The target is a DUF1659 domain-containing protein from Eubacteriales, and the sequence used here may be a single domain of it.

Target sequence: MTVAVAPLNSVLVVVYQAGLTALGAPIKRQKSLNYLRFDAAEQAVFDAAHALFNLSQSPVLDVLYRKTFELAEE

The site spans a strand running from Lys31 to Asn34, the loop after it, which carries Tyr35, Leu36 and Arg37, and a helical surface from Ala44 to Ser56. The starting binder, a 91-residue miniprotein, meets it mainly through its second and third helices.

Starting binder: MKKLKKLKGELELPENYEELSEEEFEKKLEAGYEIIKSSPEGAISLLDMLEDENIVPAAVGVDSKGNVVVALPASSSVAKALKALFPEEEN

In silico complex, binder last:
Amino acid sequence: MTVAVAPLNSVLVVVYQAGLTALGAPIKRQKSLNYLRFDAAEQAVFDAAHALFNLSQSPVLDVLYRKTFELAEE
Amino acid sequence: MKKLKKLKGELELPENYEELSEEEFEKKLEAGYEIIKSSPEGAISLLDMLEDENIVPAAVGVDSKGNVVVALPASSSVAKALKALFPEEEN
């Protein structure tokens, strides 16, 4: 039995501060850019997140680079 | 034009949308625009992101293979960053 691996989706997720709770904790939200090239460099993903949000008044809290693969029996 | 109705899955087009022939897109390349090419599925998130960030593309179109093509000014740091994240143009 052999497993085949197929790339399915490559995603940039930006976690940003949308506001504060009544207790002063950050309210977090996410915005995603889907179907990136699978071989995009992590530096390029990080730089794009900050370039996109550079004009925003919402601080970037985290940058996630998520890849999903399909595994199937050959 | 007619091709854009095929993109309507959940894609929201910008107000300044215009249909461009392949020749017109090539002219935008020569005029110092970056061309960001995406599948229809990827285009939903791309255009939504640009709208949320108040980035107005110079043009949005569909190539002969059904890919969504977005033109941004080449001098834009956003355009340069996005170019690195999407597949390169091919013929």
């Amino acid at each position: 039995m052999t497993v085949a691996v197929a790339p399915l989706n490559s995603v940039l997720v930006v976690v940003y501060q949308a506001g504060l709770t009544a207790l002063g904790a950050p309210i977090k939200r996410q915005k995603s850019l889907n179907y990136l090239r699978f071989d995009a460099a992590e530096q390029a993903v990080f730089d794009a997140a900050h370039a996109l949000f550079n004009l925003s008044q919402s601080p970037v809290l985290d940058v996630l680079y998520r890849k999903t693969f399909e595994l199937a029996e050959e | 034009m007619k091709k854009l109705k095929k993109l309507k899955g959940e894609l929201e087009l910008p107000e300044n949308y215009e249909e461009l022939s392949e020749e017109e897109f090539e002219k935008k390349l020569e005029a110092g625009y970056e061309i960001i090419k995406s599948s229809p599925e990827g285009a939903i998130s791309l255009l939504d992101m640009l709208e949320d960030e108040n980035i107005v593309p110079a043009a949005v179109g569909v190539d002969s293979k059904g890919n969504v093509v977005v033109a941004l000014p080449a001098s834009s740091s956003v355009a340069k960053a996005l170019k690195a994240l999407f597949p390169e143009e091919e013929n």

All structures and binding outcomes here come from computation, with no experimental measurement behind them. Each trial makes replacements in the incumbent, the best design so far, and is compared with it.

## Trial 1

If L46A, M49L and E53A are applied to the binder, predicted binding goes down, and no reliable complex emerges. In the incumbent's second helix, Leu46 rests on target Leu33, Met49 lies against target Lys31, Ser32 and Leu52, and Glu53 only grazes the site. Shortening the two hydrophobic side chains plausibly removes needed packing, though their effects cannot be separated.

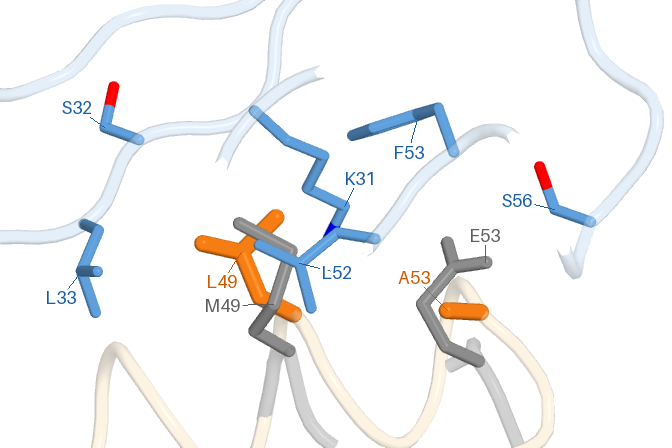
Binder replacements M49L and E53A near target Lys31, Leu33, Leu52 and Phe53, with old side chains gray, new ones orange and target residues blue. Here and below, any dashes link polar atoms that lie close in one sampled model; the discussion ignores those that don't recur across predictions.

## Trial 2

D52K, E53Y, L82W and F86V together are predicted to reduce affinity sharply, again without a dependable pose. Binder Asp52 forms a salt bridge with target Lys31, which a lysine would turn into a pairing of like charges. Valine also offers less surface than Phe86 to target Leu33 and Leu36, while the new aromatics may crowd the interface.

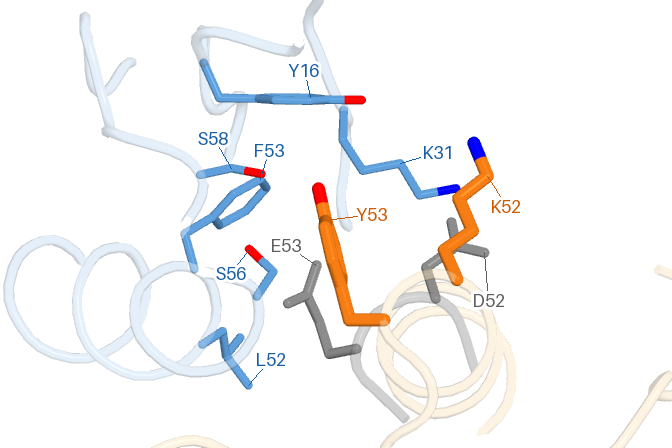
E53Y and D52K near target Lys31, Leu52, Phe53 and Ser56.

## Trial 3

Incorporating E53L boosts predicted affinity. Glu53, in the binder's second helix, skims target Leu52, Phe53 and Ser56, whereas leucine packs against Leu52 and Phe53. The likely explanation is that this hydrophobic patch accepts a nonpolar side chain more readily than a carboxylate, which is costly to strip of water. The variant becomes the incumbent.

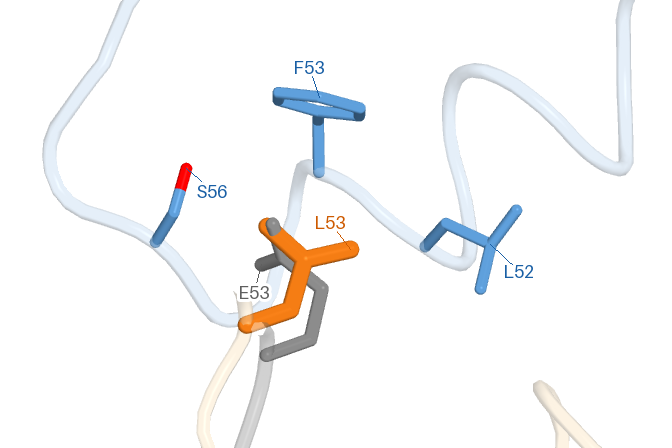
E53L beside target Leu52, Phe53 and Ser56.

## Trial 4

With D48Y, I55L and A84L applied, modelled binding goes down. Binder Leu55 keeps the contact that isoleucine makes with target Leu55, and Leu84 gains packing on target Ala44. Tyr48, however, finds no stable partner, where Asp48 pairs with target Lys31. The lost salt bridge may outweigh the added packing.

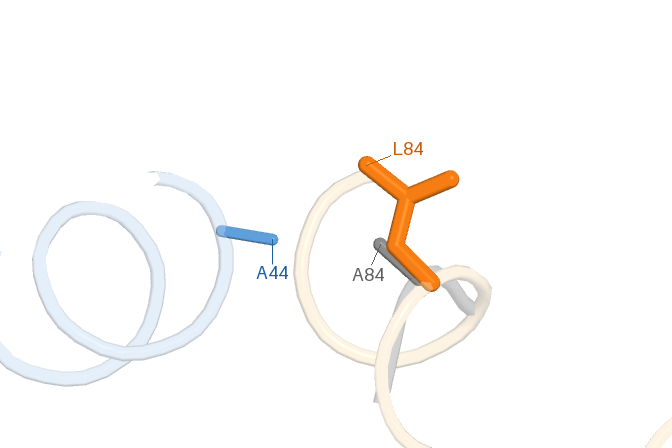
A84L beside target Ala44.

## Trial 5

L85Y, compared with the incumbent, is predicted to reduce affinity greatly, and the complex cannot be placed with confidence. Leu85, in the binder's third helix, sits among target Leu36, Ala44, Val45 and Ala48, and its backbone hydrogen-bonds to that of target Arg37. Tyrosine's rigid ring and hydroxyl probably do not fit this aliphatic pocket.

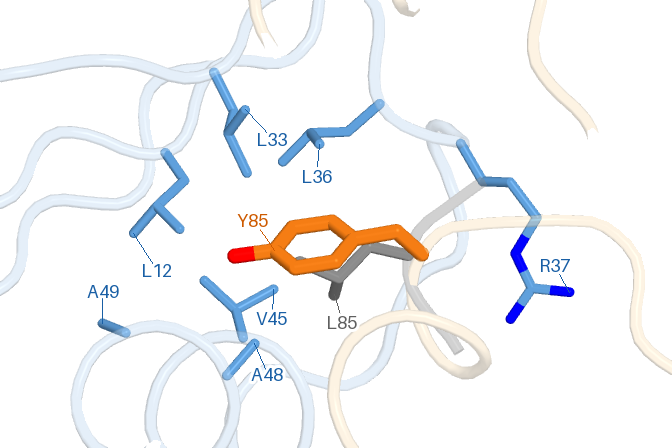
L85Y among target Leu12, Leu36, Val45 and Ala48.

## Trial 6

Incorporating L46H, L50M and F86L lowers expected affinity. His46 stays on target Leu33 and adds a hydrogen bond to the Asn34 backbone, but Met50 loses leucine's faint contact with target Leu52. Leu86 reaches only target Leu36, where phenylalanine also covers Leu33. Binder Ser45, Met49 and Pro87 shed packing too, suggesting a looser fit that new hydrogen bonding does not offset.

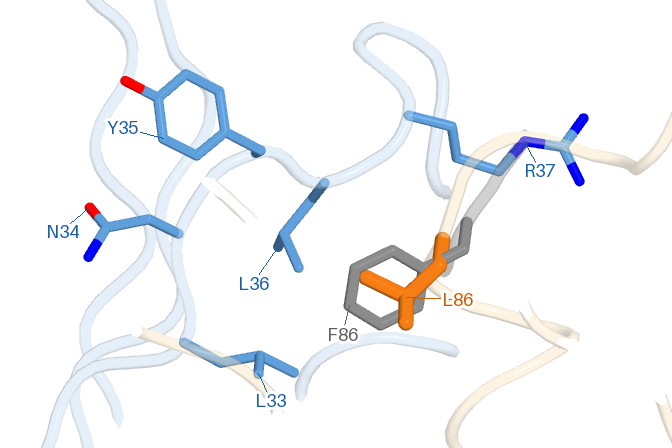
F86L near target Leu33, Leu36 and Arg37.

## Trial 7

If E41K is applied, predicted binding stays about flat, and the incumbent is retained. Glutamate and lysine both lie against target Tyr35 from the binder's second helix. The contact therefore seems to depend on the side chain's hydrocarbon stem more than its charge.

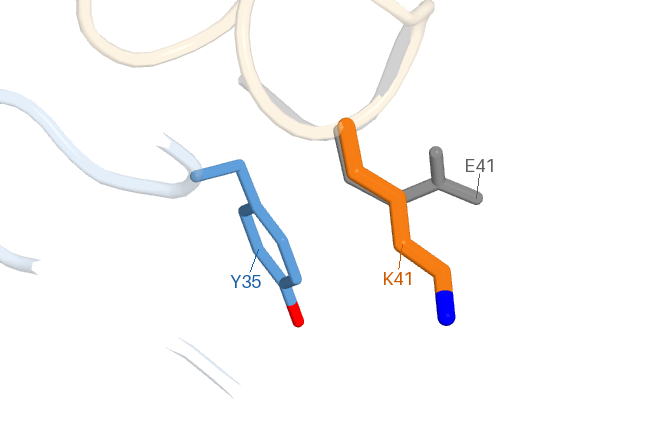
E41K beside target Tyr35.

## Trial 8

M49Y, V78M and P87N are together predicted to reduce affinity. Tyr49 hydrogen-bonds to the backbone of target Leu52 but gives up methionine's packing on Ser32, Leu33 and Phe53. Met78 keeps target Leu55 and loses Leu52, while Asn87 only brushes target Arg37, on which proline rests. Binder Ser45, Leu46 and Asp52 also lose packing along the target strand, which may explain the decline.

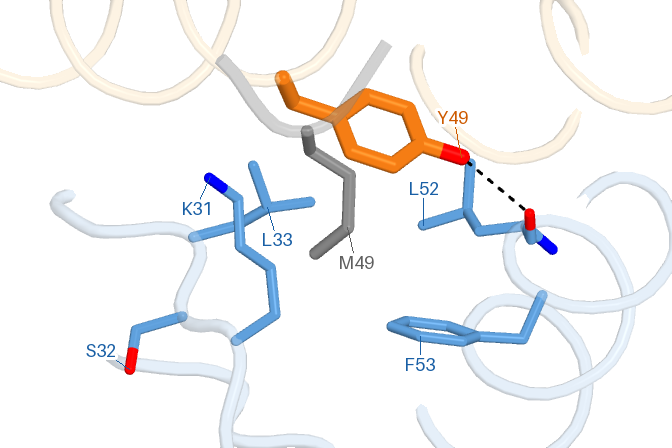
M49Y near target Lys31, Leu33, Leu52 and Phe53.

## Trial 9

Incorporating L85M reduces computed affinity. Methionine keeps the backbone hydrogen bond to target Arg37 and most of the pocket contacts, exchanging Ala44 for Leu12, and binder Glu88 gains a salt bridge to Arg37. The contacts alone do not explain the loss, though branched leucine may fill the pocket more snugly than a flexible, linear chain.

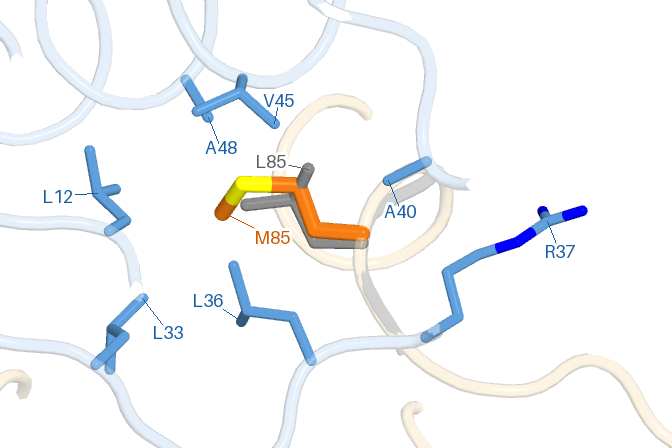
L85M among target Leu12, Leu36, Val45 and Ala48.

## Trial 10

When L7P, G42A and A74I are applied, predicted binding goes up. Ala42 packs on target Tyr35, which glycine scarcely reaches, and alanine generally steadies a helix. Ile74 comes just within reach of target Leu55, while Pro7 has no lasting target contact. Elsewhere, binder Leu53 gains target Ser56 and Val78 gains Ala51, although Met49 and Val78 lose Leu52 and Phe86 loses Leu33. No single replacement can be credited, and all three pass into the new incumbent.

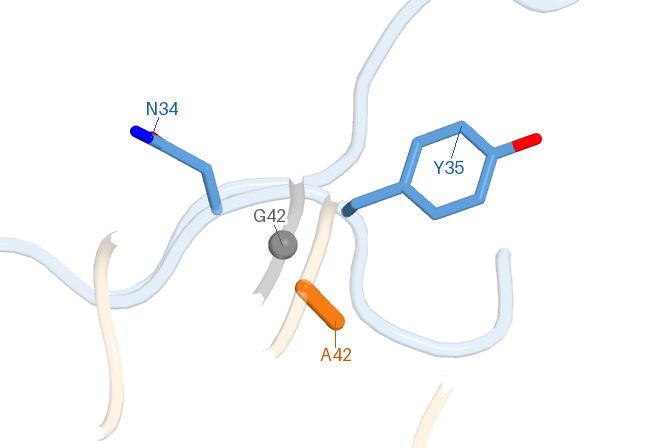
G42A beside target Asn34 and Tyr35.

## Trial 11

E41P, L50V and V78K, set against the incumbent, are predicted to weaken affinity. Pro41 still meets target Tyr35, and Lys78, like valine, meets target Ala51 and Leu55. Val50 loses a marginal contact with target Leu52, and binder Leu53 leaves target Ser56. These modest shifts leave the cause unclear, but placing a charge on the nonpolar patch may contribute.

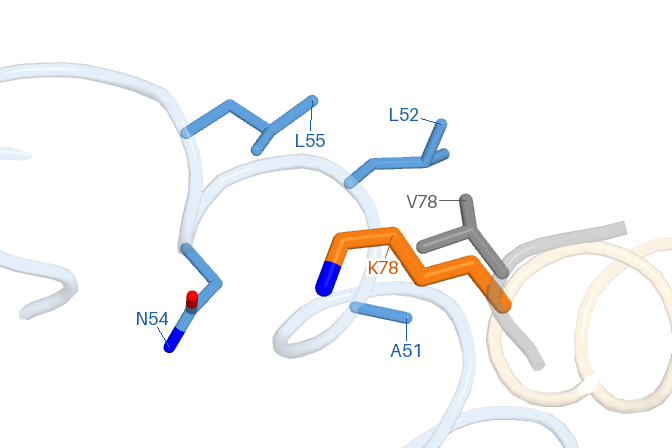
V78K near target Ala51, Leu52 and Leu55.

## Trial 12

Incorporating K28I does not appreciably alter predicted affinity, so the incumbent stands. Position 28 lies in the binder's first helix, and neither side chain makes sustained contact with the target.

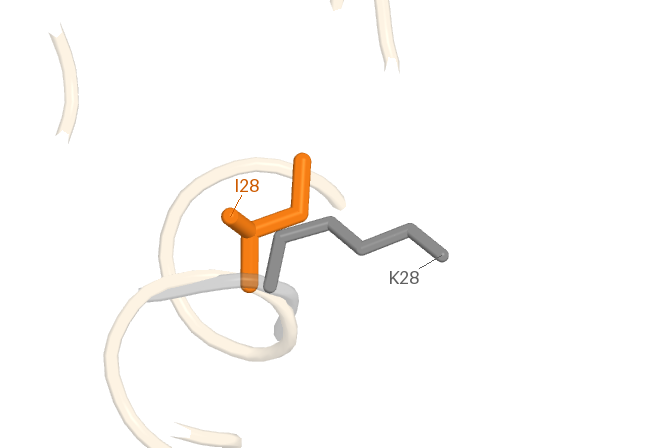
K28I, with no target residue near enough to be drawn.

## Trial 13

If S39F, S45Q, M49W and V78L are applied, modelled binding falls steeply. Trp49 extends methionine's reach to target Leu12, Val14 and Leu52, and Phe39 grazes target Tyr35. Gln45 hydrogen-bonds to target Asn34 but loses serine's bond to its backbone, and Leu78 trades target Leu55 for Leu52. Meanwhile, binder Leu46, Asp52 and Phe86 lose packing on target Leu33, Lys31 and Leu36, respectively. The bulkier side chains may be prising their neighbours off the surface.

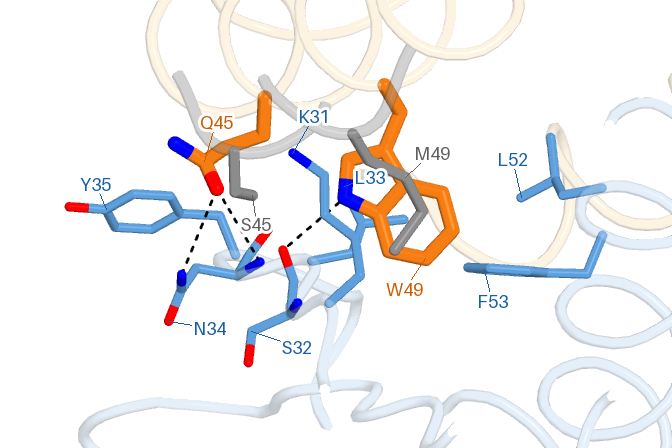
M49W and S45Q along target Lys31 to Tyr35, with Leu52 and Phe53.

## Trial 14

A31E is predicted to preserve affinity at roughly the incumbent's level and is not carried forward. Neither alanine nor glutamate engages the target from this position in the binder's first helix. Binder Leu53 loses its contact with target Ser56 at no evident cost.

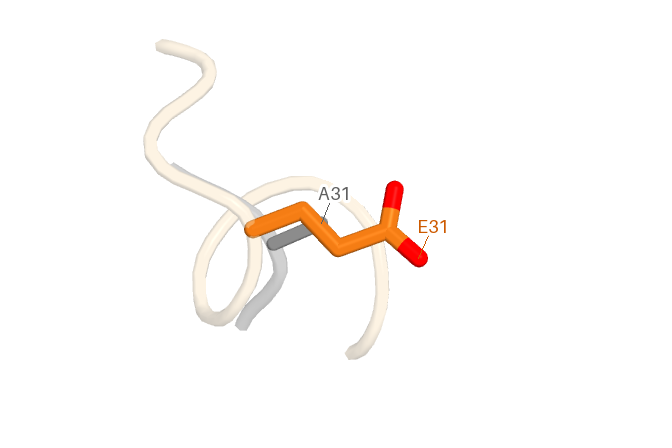
A31E, with no target residue within drawing range.

## Trial 15

Incorporating S38A, E41K, V70I and A81K boosts expected affinity. Ala81, in the binder's third helix, touches target Ala48, whereas lysine also lies along Asp47, where its positive charge may be favourable, although no salt bridge appears. Lys41 stays on target Tyr35, and positions 38 and 70 remain out of contact. Binder Ser45 gains a further hydrogen bond to target Asn34 while leaving Leu33, and Phe86 leaves target Leu36. E41K alone is neutral in trial 7, making A81K a plausible but unproven contributor. All four enter the incumbent.

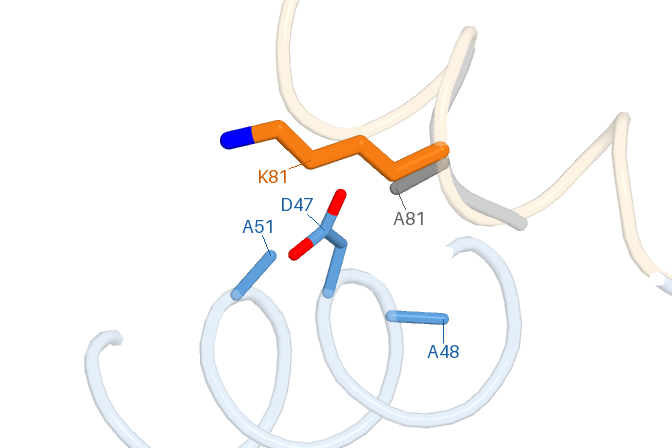
A81K near target Asp47, Ala48 and Ala51.

## Trial 16

If L85A is applied, predicted binding drops markedly. Alanine keeps the backbone hydrogen bond to target Arg37 but none of leucine's packing on Leu36, Ala44, Val45 and Ala48. New contacts from binder Lys81 and Phe86 do not compensate. Taken with the tyrosine and methionine results, this suggests that the pocket must be filled, and by a side chain of matching shape.

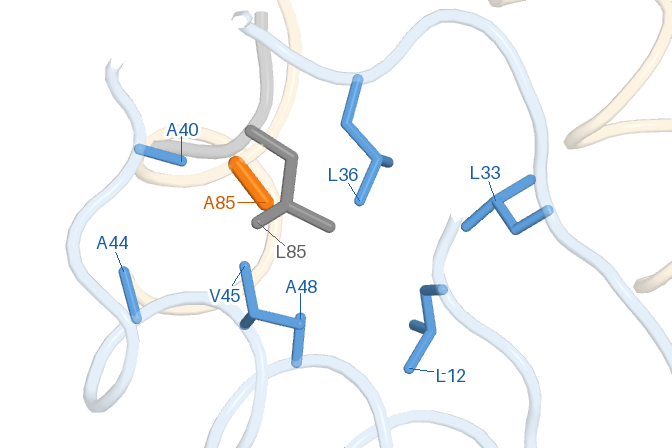
L85A among target Leu36, Ala44, Val45 and Ala48.

## Trial 17

K41S, V78I and P87Y, compared with the incumbent, are predicted to reduce affinity. Binder Ser41 and Tyr87 keep their predecessors' contacts with target Tyr35 and Arg37, respectively, while Ile78 holds target Leu55 but loses Ala51. That loss may matter, as may serine's smaller surface, but the contacts identify no clear cause.

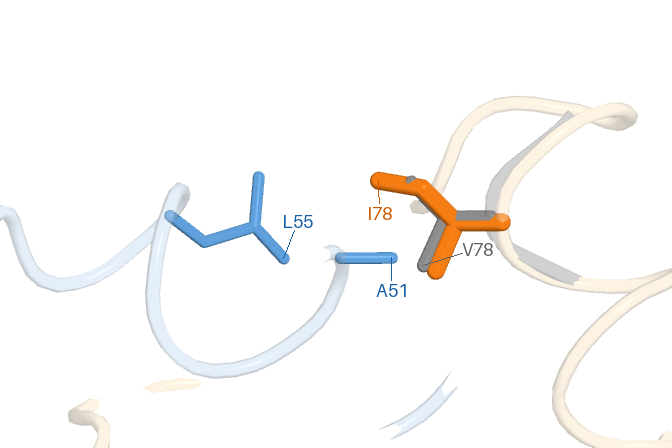
V78I beside target Ala51 and Leu55.

## Trial 18

Incorporating K41R, A42S, V78T and L82E greatly reduces predicted affinity and leaves no trustworthy pose. In the incumbent, Lys41 and Ala42 rest on target Tyr35, Val78 covers target Ala51 and Leu55, and Leu82 lies at the edge of target Leu52. Making the last three positions polar probably disfavours their burial, and Glu82 could also unsettle the binder's own fold.

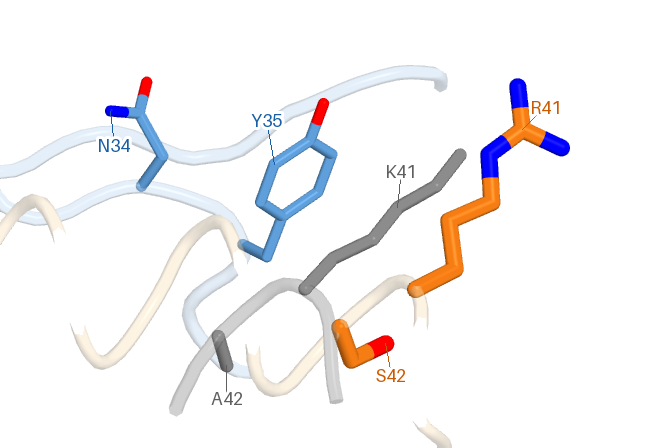
A42S and K41R near target Asn34 and Tyr35, with the variant laid onto the earlier design's pose.

## The final design and what the target favours

The best design overall is that of trial 15, which carries L7P, S38A, E41K, G42A, E53L, V70I, A74I and A81K. Its interface is modelled with confidence, and it is predicted to bind far better than the starting design.

Final binder: MKKLKKPKGELELPENYEELSEEEFEKKLEAGYEIIKASPKAAISLLDMLEDLNIVPAAVGVDSKGNVVIALPISSSVAKKLKALFPEEEN

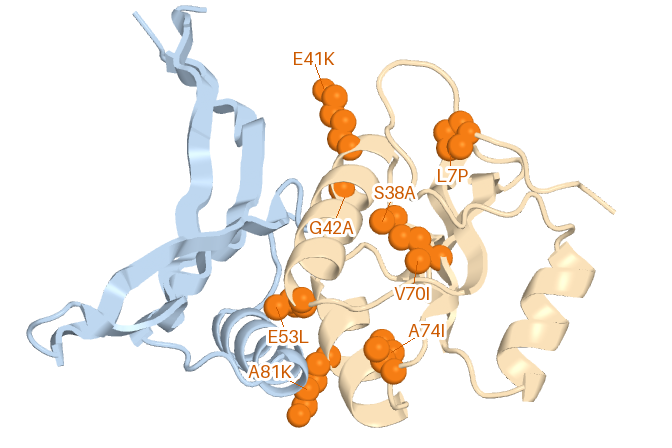
The whole final complex, with the target pale blue, the binder pale orange and side chains that differ from the start as orange spheres.

The predictions most clearly favour leucine at two binder positions. Leu85 fills the pocket of target Leu36, Ala44, Val45 and Ala48, where tyrosine, methionine and alanine all fare worse. Leu53 improves on glutamate against target Leu52 and Phe53.

The remaining preferences rest largely on combined replacements and are less certain. Along the target strand, the predictions favour a small hydrogen-bonding Ser45 at Asn34, hydrophobic Leu46 and flexible Met49 over Leu33, and acidic Asp48 and Asp52 facing Lys31. Binder Ala42 suits target Tyr35, while position 41 accepts either charge. On the target helix, they favour compact Val78 against Ala51 and Leu55, with Lys81 beside Asp47.

The changes to avoid, by these predictions, are any loss of Leu85, removal of the acids near target Lys31, aromatic bulk at binder position 49, and polar side chains at 78 and 82. Extra contacts offer no assured gain when they displace existing ones.